# Fitting a minibinder to a bifunctional adenosylcobalamin biosynthesis protein

How can one small protein complement a surface where oily and charged side chains lie close together? This site on the bifunctional adenosylcobalamin biosynthesis protein of Paracoccus sphaerophysae mixes leucine, methionine and phenylalanine with acids, bases and exposed backbone. A binder must cover the nonpolar patches without stripping polar groups of water and leaving them unpaired.

Target sequence: MAKSILVTGGARSGKSLLAEQLTLQFGQPAIYVATAQAGDAEMAARITDHRSRRGDGWTTVETPLALVQTLRDTDDGSPRLVDCLTLWLSNLMLAGADWGGEAADLAASLPALQGPVVLVTNEVGAGIVPANALARDFRDAAGVVNQRIAAACDEVWLSVAGCPMRIKPQ

Starting binder, 83 residues: SYESILFRILEELLKEKGLTFEDIENMDDDELDDFFDDLQKAIDEKVKKEPDTISDKDKEKMAKLDKFQLVIIIFMYALLNSR

Predicted structure:
């Protein structure tokens, strides 16, 4: 059974670089599973993408909604980097999807995958969303998703100021 | 796309109000509620003024947006611009 790793941290914490490094330790080619979709030139310009850092040895798949199916469809032994669960949740909510059911399906699917999976998320309450009553429901849902996926992953890593720490297992 | 249209509307509204994204983070509940009313109004006006630039599917999604979904859109904007 392949290893699953969750990587979390705040904005500009170094979590993306850490996740890339952990993914490549499993081998190449690696698959970058983007939950952001560059559907036009304007959206492409808004999406910050470190493709130059990723370089050769990566392919990219865009999947704003169907993450579990994409992981199954790409399960050829290649390591996958999912970037990110927080935006995936946002996509699901805007589409009116059953985000709780989707998170449960992802968590249940991770142990059955053949290839490694590294998933990126954000620390909830990192100060990038208004701290008001309307924002709390989103932050609570993000917390639920993060906890559910963390429980299903073999490892959880925290990145702070570019300093990685494995918090599961300790 | 649907998200790029909404992000553009958000940016235009902030510019019209002389606000930055950080100003949104500091709004109290009443100020934010007023901001969301204005954002909903700006979305409706964009659909009316430029109907041919927005797909029928996207118009339907935009007509159904509530304030919780506008919170999600603002959060998506922050995530994409802070990466």
């Amino acid at each position: 059974m392949a290893k699953s790793i969750l990587v979390t941290g705040g904005a500009r914490s170094g979590k993306s670089l850490l996740a890339e490094q952990l993914t490549l330790q499993f081998g190449q080619p690696a698959i970058y599973v983007a939950t952001a979709q560059a559907g036009d030139a304007e959206m492409a310009a808004r999406i910050t993408d470190h493709r130059s850092r990723r370089g050769d040895g990566w392919t990219t798949v865009e999947t704003p909604l169907a993450l579990v199916q994409t992981l199954r469809d790409t399960d050829d032994g290649s390591p996958r980097l999912v970037d990110c669960l927080t935006l995936w949740l946002s996509n699901l909510m805007l589409a009116g999807a059953d985000w709780g059911g989707e998170a449960a399906d992802l968590a249940a699917s991770l142990p059955a995958l053949q290839g490694p999976v590294v998933l990126v998320t954000n620390e909830v309450g990192a100060g990038i969303v208004p701290a008001n009553a309307l924002a709390r429901d989103f932050r609570d849902a993000a917390g639920v998703v993060n906890q559910r996926i963390a429980a299903a992953c073999d490892e959880v890593w925290l990145s702070v100021a570019g300093c990685p720490m494995r918090i599961k297992p300790q | 796309s649907y998200e790029s249209i909404l992000f553009r509307i958000l940016e235009e509204l902030l510019k019209e109000k002389g606000l930055t994204f950080e100003d949104i983070e500091n709004m109290d509940d009443d100020e934010l509620d007023d901001f969301f009313d204005d954002l909903q109004k700006a979305i409706d006006e964009k659909v009316k003024k430029e109907p041919d630039t927005i797909s029928d599917k996207d118009k339907e999604k935009m007509a159904k947006l509530d304030k919780f979904q506008l919170v999600i859109i603002i959060f998506m904007y922050a995530l994409l611009n802070s990466r």

All structures and binding outcomes here are computed, and none has been measured. Each round makes substitutions in the parent, the best binder so far, and is compared with it.

## Round 1: Asp29 to Tyr

What happens when Asp29, in the binder's third helix, becomes Tyr?

Prediction: Computed binding goes down, so the parent stays. Asp29 only grazes the target's Asn132 and Ala133, whereas the tyrosine rests against Pro130 and Ala131. The added packing does not explain the loss, though a small polar residue may suit this loop better.

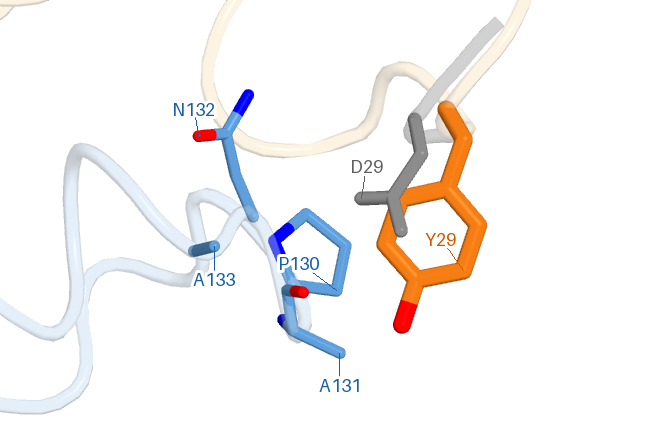
Asp29 to Tyr beside target Pro130, Ala131, Asn132 and Ala133, with the old side chain gray, the new one orange and target residues blue. Here and below, any dashes link polar atoms that lie close in one sampled model; only those that persist from model to model count as bonds in the text.

## Round 2: Arg83 to Tyr

How does the binder fare with Tyr replacing its terminal Arg83?

Prediction: Predicted affinity is about the same, and the parent is kept. Arginine forms a salt bridge with target Asp83 and a hydrogen bond to target Tyr32; tyrosine lies against target His50 instead. Elsewhere, binder Ile24, Glu25 and Met27 gain backbone hydrogen bonds with target Ala131 and Asn132. The salt bridge appears replaceable.

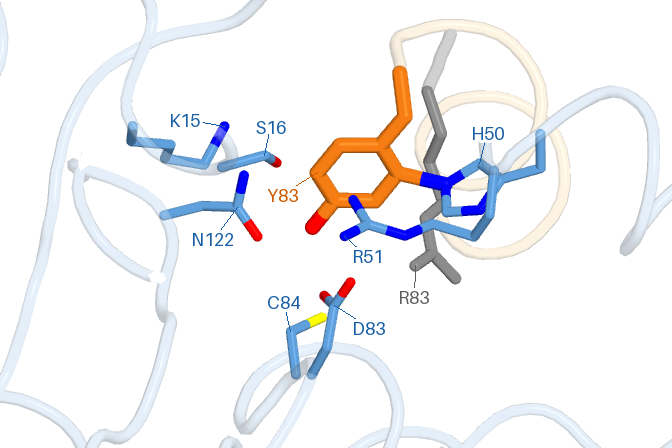
Arg83 to Tyr, with target residues including His50, Asp83 and Asn122.

## Round 3: Arg8 to Ser and Leu32 to Met

What follows from Arg8 to Ser in the first helix and Leu32 to Met in the third?

Prediction: The pair is predicted to be harmless but is not adopted. Serine gives up the salt bridge to target Glu42, while methionine keeps leucine's contact with target Asn132 and loses Pro130. The backbone bonds of round 2 reappear, possibly offsetting these losses.

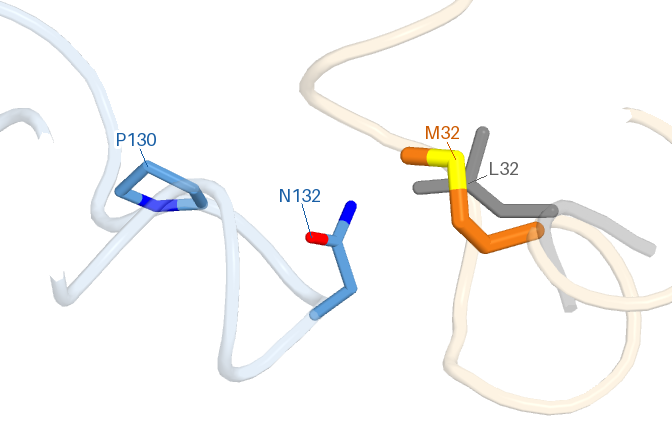
Leu32 to Met near target Pro130 and Asn132.

## Round 4: Phe7 to Tyr and Glu11 to Tyr

Suppose Phe7 and Glu11, a turn apart in the first helix, both become Tyr. What then?

Prediction: The variant is far inferior by the score and is discarded. In the parent, Phe7 leans on target Met43 and Arg46, and Glu11 pairs with Arg46. The variant cannot be placed reliably on the target, so its contacts are unknown. Lost charge pairing or crowding could contribute, but neither substitution can be singled out.

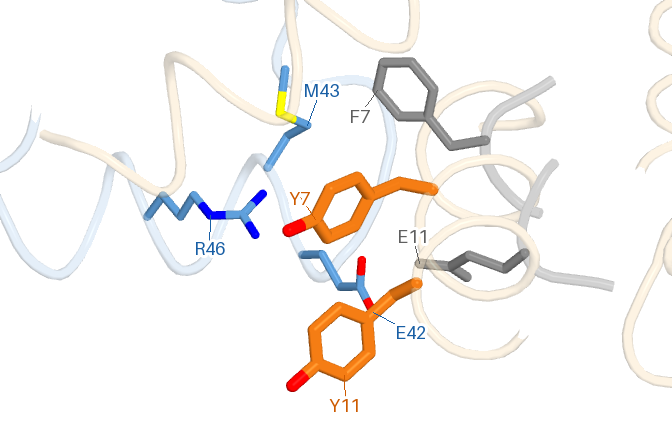
Phe7 to Tyr and Glu11 to Tyr, with target Glu42, Met43 and Arg46.

## Round 5: Val71 to Tyr

What does Val71 to Tyr do in the binder's fifth helix?

Prediction: Predicted affinity is much higher, and this variant becomes the parent. Valine touches target Leu134 and Ala135; tyrosine keeps both and reaches Phe138, suggesting that its ring fills nonpolar space valine leaves open. Binder Ile24, Glu25 and Met27 also gain their backbone bonds, but these arose in rounds 2 and 3 without a net benefit, making the ring the likelier cause.

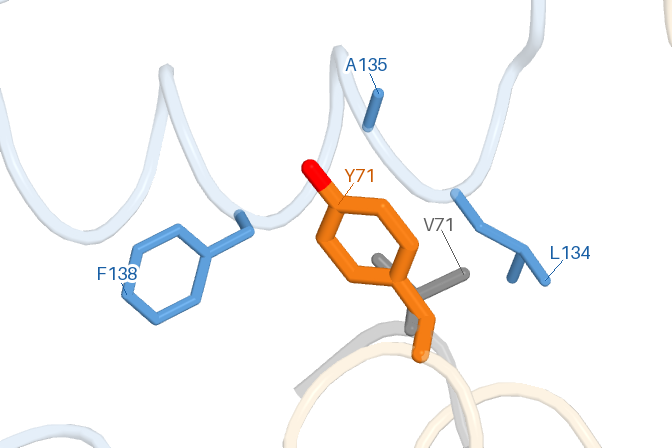
Val71 to Tyr beside target Leu134, Ala135 and Phe138.

## Round 6: Glu11 to Ile and Lys61 to Leu

What if two charges give way to hydrocarbon, with Glu11 to Ile and, in the fourth helix, Lys61 to Leu?

Prediction: Together they are predicted to destabilize the complex and are dropped. Glu11's bridge to target Arg46 disappears, as does Lys61's faint contact with target Leu94, and neither replacement finds a steady partner. Binder Phe7 and Arg8 lose contacts too, suggesting that the first helix is less well anchored.

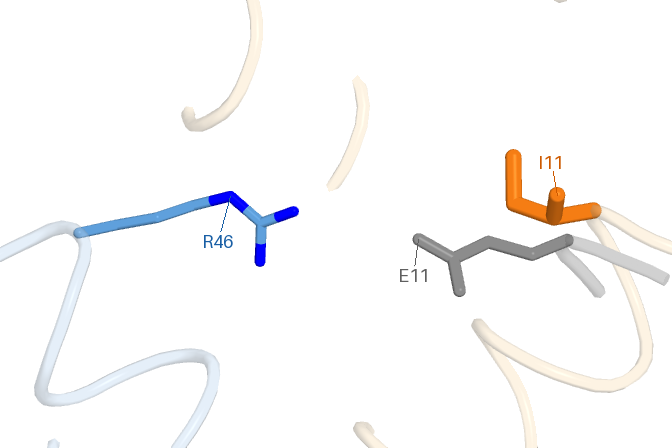
Glu11 to Ile near target Arg46.

## Round 7: Glu11 to Arg and Leu80 to Asp

How does the complex respond to Glu11 to Arg with Leu80 to Asp in the fifth helix?

Prediction: Computed binding falls, leaving the parent in place. Position 11 switches its salt bridge from target Arg46 to Glu42. Asp80 pairs with Arg46, where leucine only brushed target Met43 and Leu87, and binder Phe7 loses its Arg46 contact. New salt bridges need not pay off, perhaps because charges must shed water to form them.

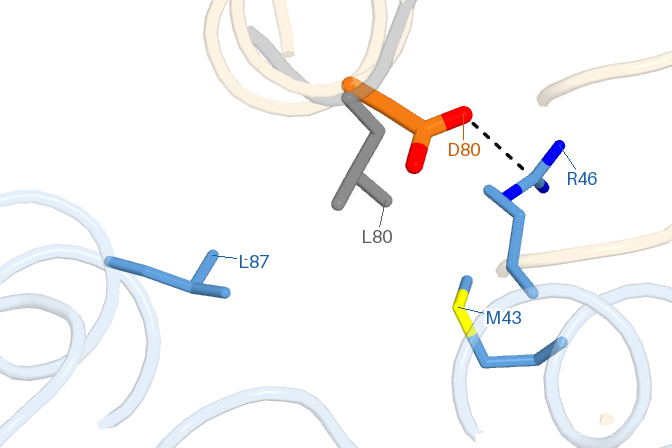
Leu80 to Asp among target Met43, Arg46 and Leu87.

## Round 8: Met27 to Phe and Phe68 to Trp

What comes of Met27 to Phe in a loop and Phe68 to Trp in the fifth helix?

Prediction: The two designs are about level by the score, so the parent remains. Position 27 still bonds to target Asn132 through its backbone, which needs no particular side chain. Tryptophan covers the same target residues as phenylalanine: Met93, Leu134, Asp137 and Phe138. Binder Ile24, Glu25 and Gln69 lose hydrogen bonds without an evident net cost.

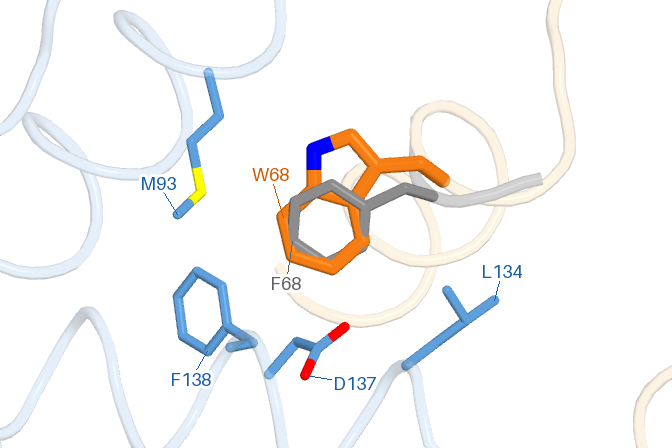
Phe68 to Trp against target Met93, Leu134, Asp137 and Phe138.

## Round 9: Asn26 to His

Does it matter if Asn26, in the second helix, becomes His?

Prediction: Computed binding is essentially unchanged, and Asn26 stays. Either side chain merely skims target Ala131, so this position probably contributes little.

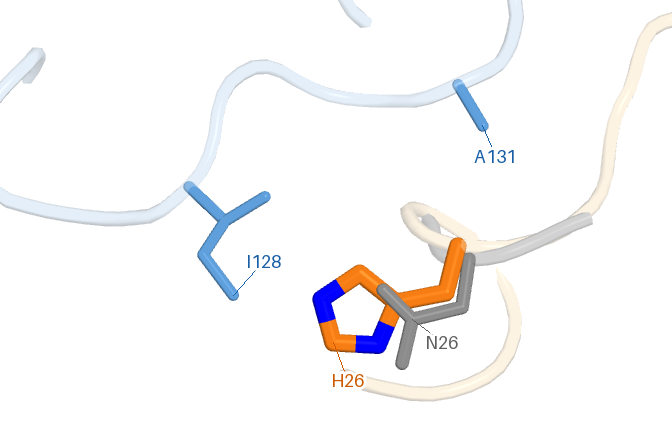
Asn26 to His near target Ile128 and Ala131.

## Round 10: Met76 to Lys and Asn81 to Ala

What is the effect of Met76 to Lys and Asn81 to Ala, both in the fifth helix?

Prediction: The pair is predicted to stabilize the complex, giving a new parent. Methionine lies against target Leu87, Ser90 and Leu94. Lysine keeps Leu87 and adds a salt bridge to Asp40 and a hydrogen bond to Asn91; a hydrocarbon stem with a charged tip plausibly suits this mixed patch. Ala81 trades asparagine's hydrogen bond to target Arg46 for packing against Ile47, and binder Leu80 settles onto target Leu87. Either substitution, or both, could supply the gain.

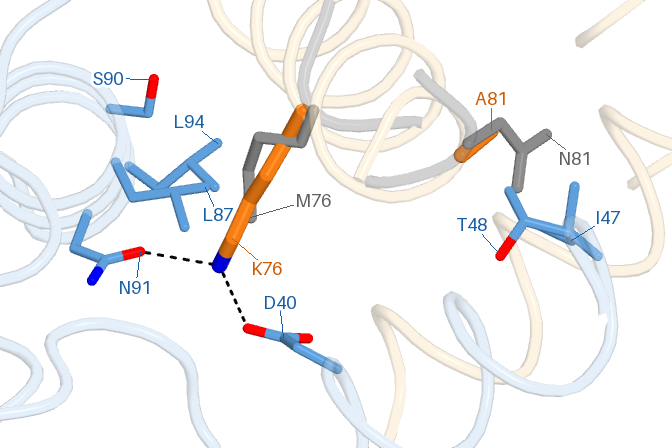
Met76 to Lys and Asn81 to Ala, with target residues including Asp40, Ile47, Leu87 and Asn91.

## Round 11: Lys67 to Glu and Phe75 to Trp

Where do Lys67 to Glu and Phe75 to Trp, in that same helix, take the design?

Prediction: Predicted affinity is lower, and neither is retained. Position 67 scarcely meets target Leu134 with either charge, and both rings at 75 contact target Thr86 and Phe138. Binder Glu25 loses its packing against target Pro130, but the contacts offer no clear explanation.

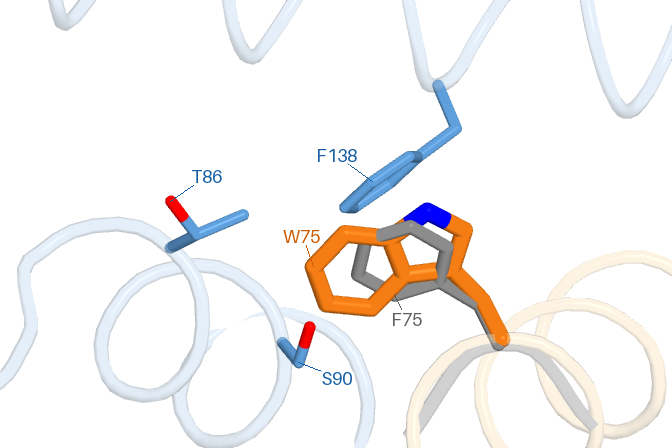
Phe75 to Trp beside target Thr86, Ser90 and Phe138.

## Round 12: Phe68 to Met

What changes when Phe68 becomes the flexible Met?

Prediction: The substitution is predicted to be harmless, though the parent keeps Phe68. Methionine holds on to target Met93, Leu134 and Asp137 and lets go of Phe138. With round 8, this suggests that several large hydrophobic side chains can serve here.

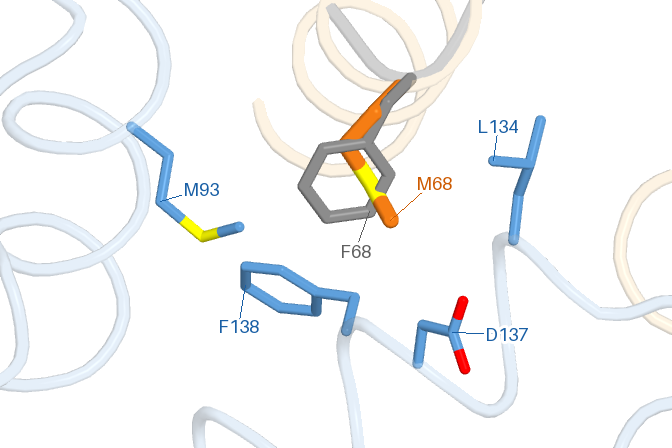
Phe68 to Met with target Met93, Leu134, Asp137 and Phe138.

## Round 13: Glu3 to Leu and Met62 to Leu

How do Glu3 to Leu in the first helix and Met62 to Leu in the fourth perform together?

Prediction: This variant is inferior by the score and is set aside. Leu3 removes a negative charge near target Asp40 and touches Gln37, which looks favorable, while neither residue at 62 steadily contacts the target. However, binder Phe68 loses target Phe138 and binder Leu80 loses target Leu87, hinting at a shift in the fifth helix.

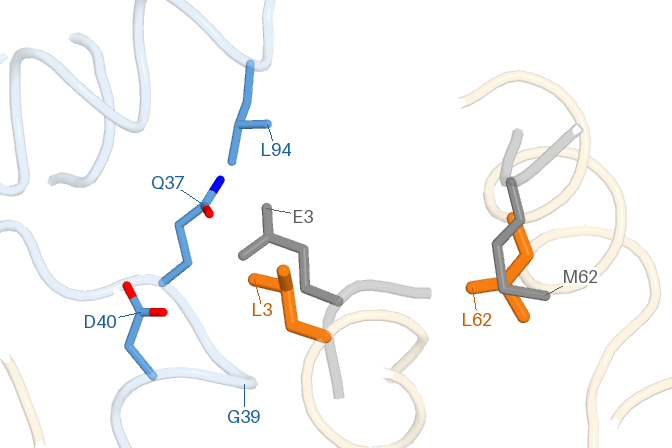
Glu3 to Leu and Met62 to Leu, with target Gln37, Gly39, Asp40 and Leu94.

## Round 14: Glu25 to Lys and Lys67 to Glu

What results from two charge reversals, Glu25 to Lys in the second helix and Lys67 to Glu in the fifth?

Prediction: They are predicted to be harmful, so the parent stands. Lys25 preserves the backbone bond to target Ala131 but loses glutamate's packing against Pro130. Position 67 again only grazes target Leu134. Round 11 shares both Glu67 and the lost Pro130 contact, making each a suspect without isolating either.

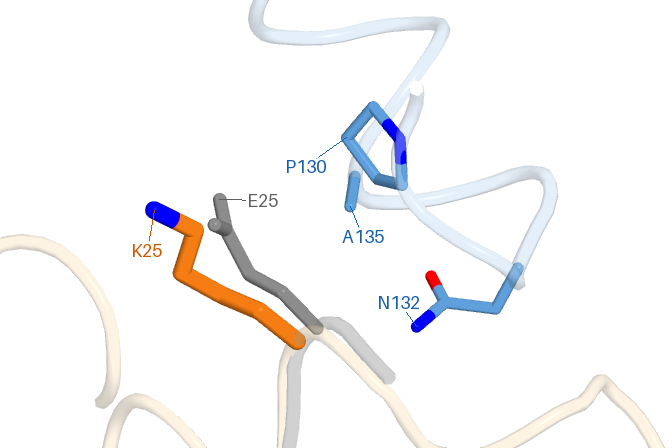
Glu25 to Lys near target Pro130, Asn132 and Ala135.

## Round 15: Tyr71 to His

What happens when Tyr71 is exchanged for another ring, His?

Prediction: Computed binding drops sharply, and Tyr71 stays. Smaller and more polar, histidine still meets target Leu134 and Ala135 but misses Phe138, which binder Phe68 also loses. Valine misses Phe138 too, supporting the inference that position 71 needs enough nonpolar reach to touch it.

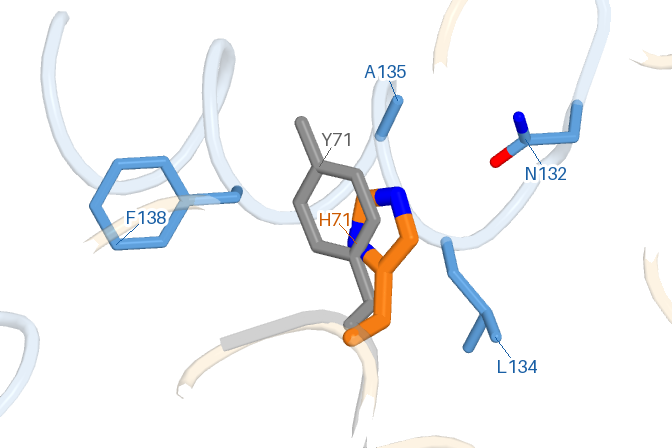
Tyr71 to His with target Asn132, Leu134, Ala135 and Phe138.

## Round 16: Met62 to Leu

What does Met62 to Leu do on its own?

Prediction: Predicted affinity is lower, and Met62 is retained. Neither side chain has a steady target partner, yet binder Phe7 loses target Met43 and binder Glu25 loses target Pro130. The effect is presumably indirect, perhaps through the binder's internal packing, and could account for round 13 without any harm from Leu3.

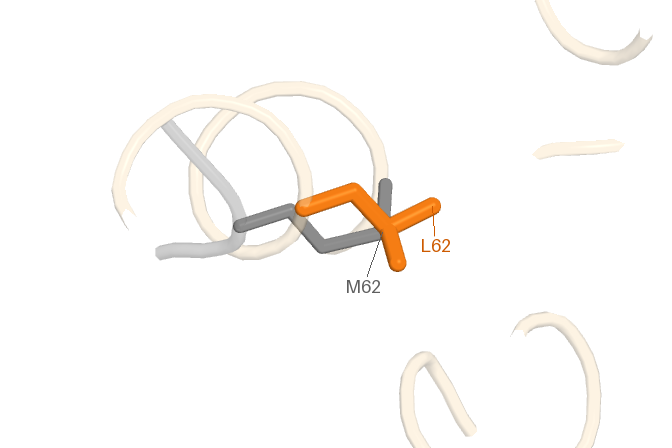
Met62 to Leu, with no target residue close enough to be drawn.

## What this target wants from a binder

The best design comes from round 10 and carries Val71 to Tyr, Met76 to Lys and Asn81 to Ala. It is far superior to the start by the score, and its interface is modelled with confidence.

Final binder: SYESILFRILEELLKEKGLTFEDIENMDDDELDDFFDDLQKAIDEKVKKEPDTISDKDKEKMAKLDKFQLYIIIFKYALLASR

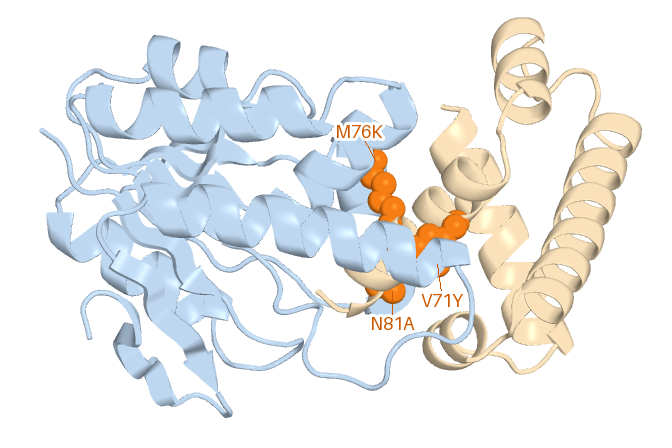
The whole final complex, with the target pale blue, the binder pale orange and side chains that differ from the start as orange spheres.

The predictions favor a largely hydrophobic fifth helix, with binder Phe68, Tyr71, Ile72 and Phe75 gathered around target Phe138 and Leu79 and Leu80 covering target Leu87. The clearest preference is for a large aromatic side chain at 71, while 68 accepts other bulky hydrophobic residues. Lys76, bridging to target Asp40, and a small Ala81 against target Ile47 are favored as a pair.

At the edges, the modelled binder grips target Ala131 and Asn132 through the backbone of Ile24, Glu25 and Met27, and pairs Glu11 with target Arg46. Every variant replacing Glu11 has lower predicted affinity, though each carries a second substitution. Binder positions 26 and 83 tolerate the changes tried.

The predictions argue against valine or histidine at 71, tyrosine at 29 and leucine at 62. They also give reason for caution with Glu67, Asp80 and Trp75, each seen only alongside another substitution.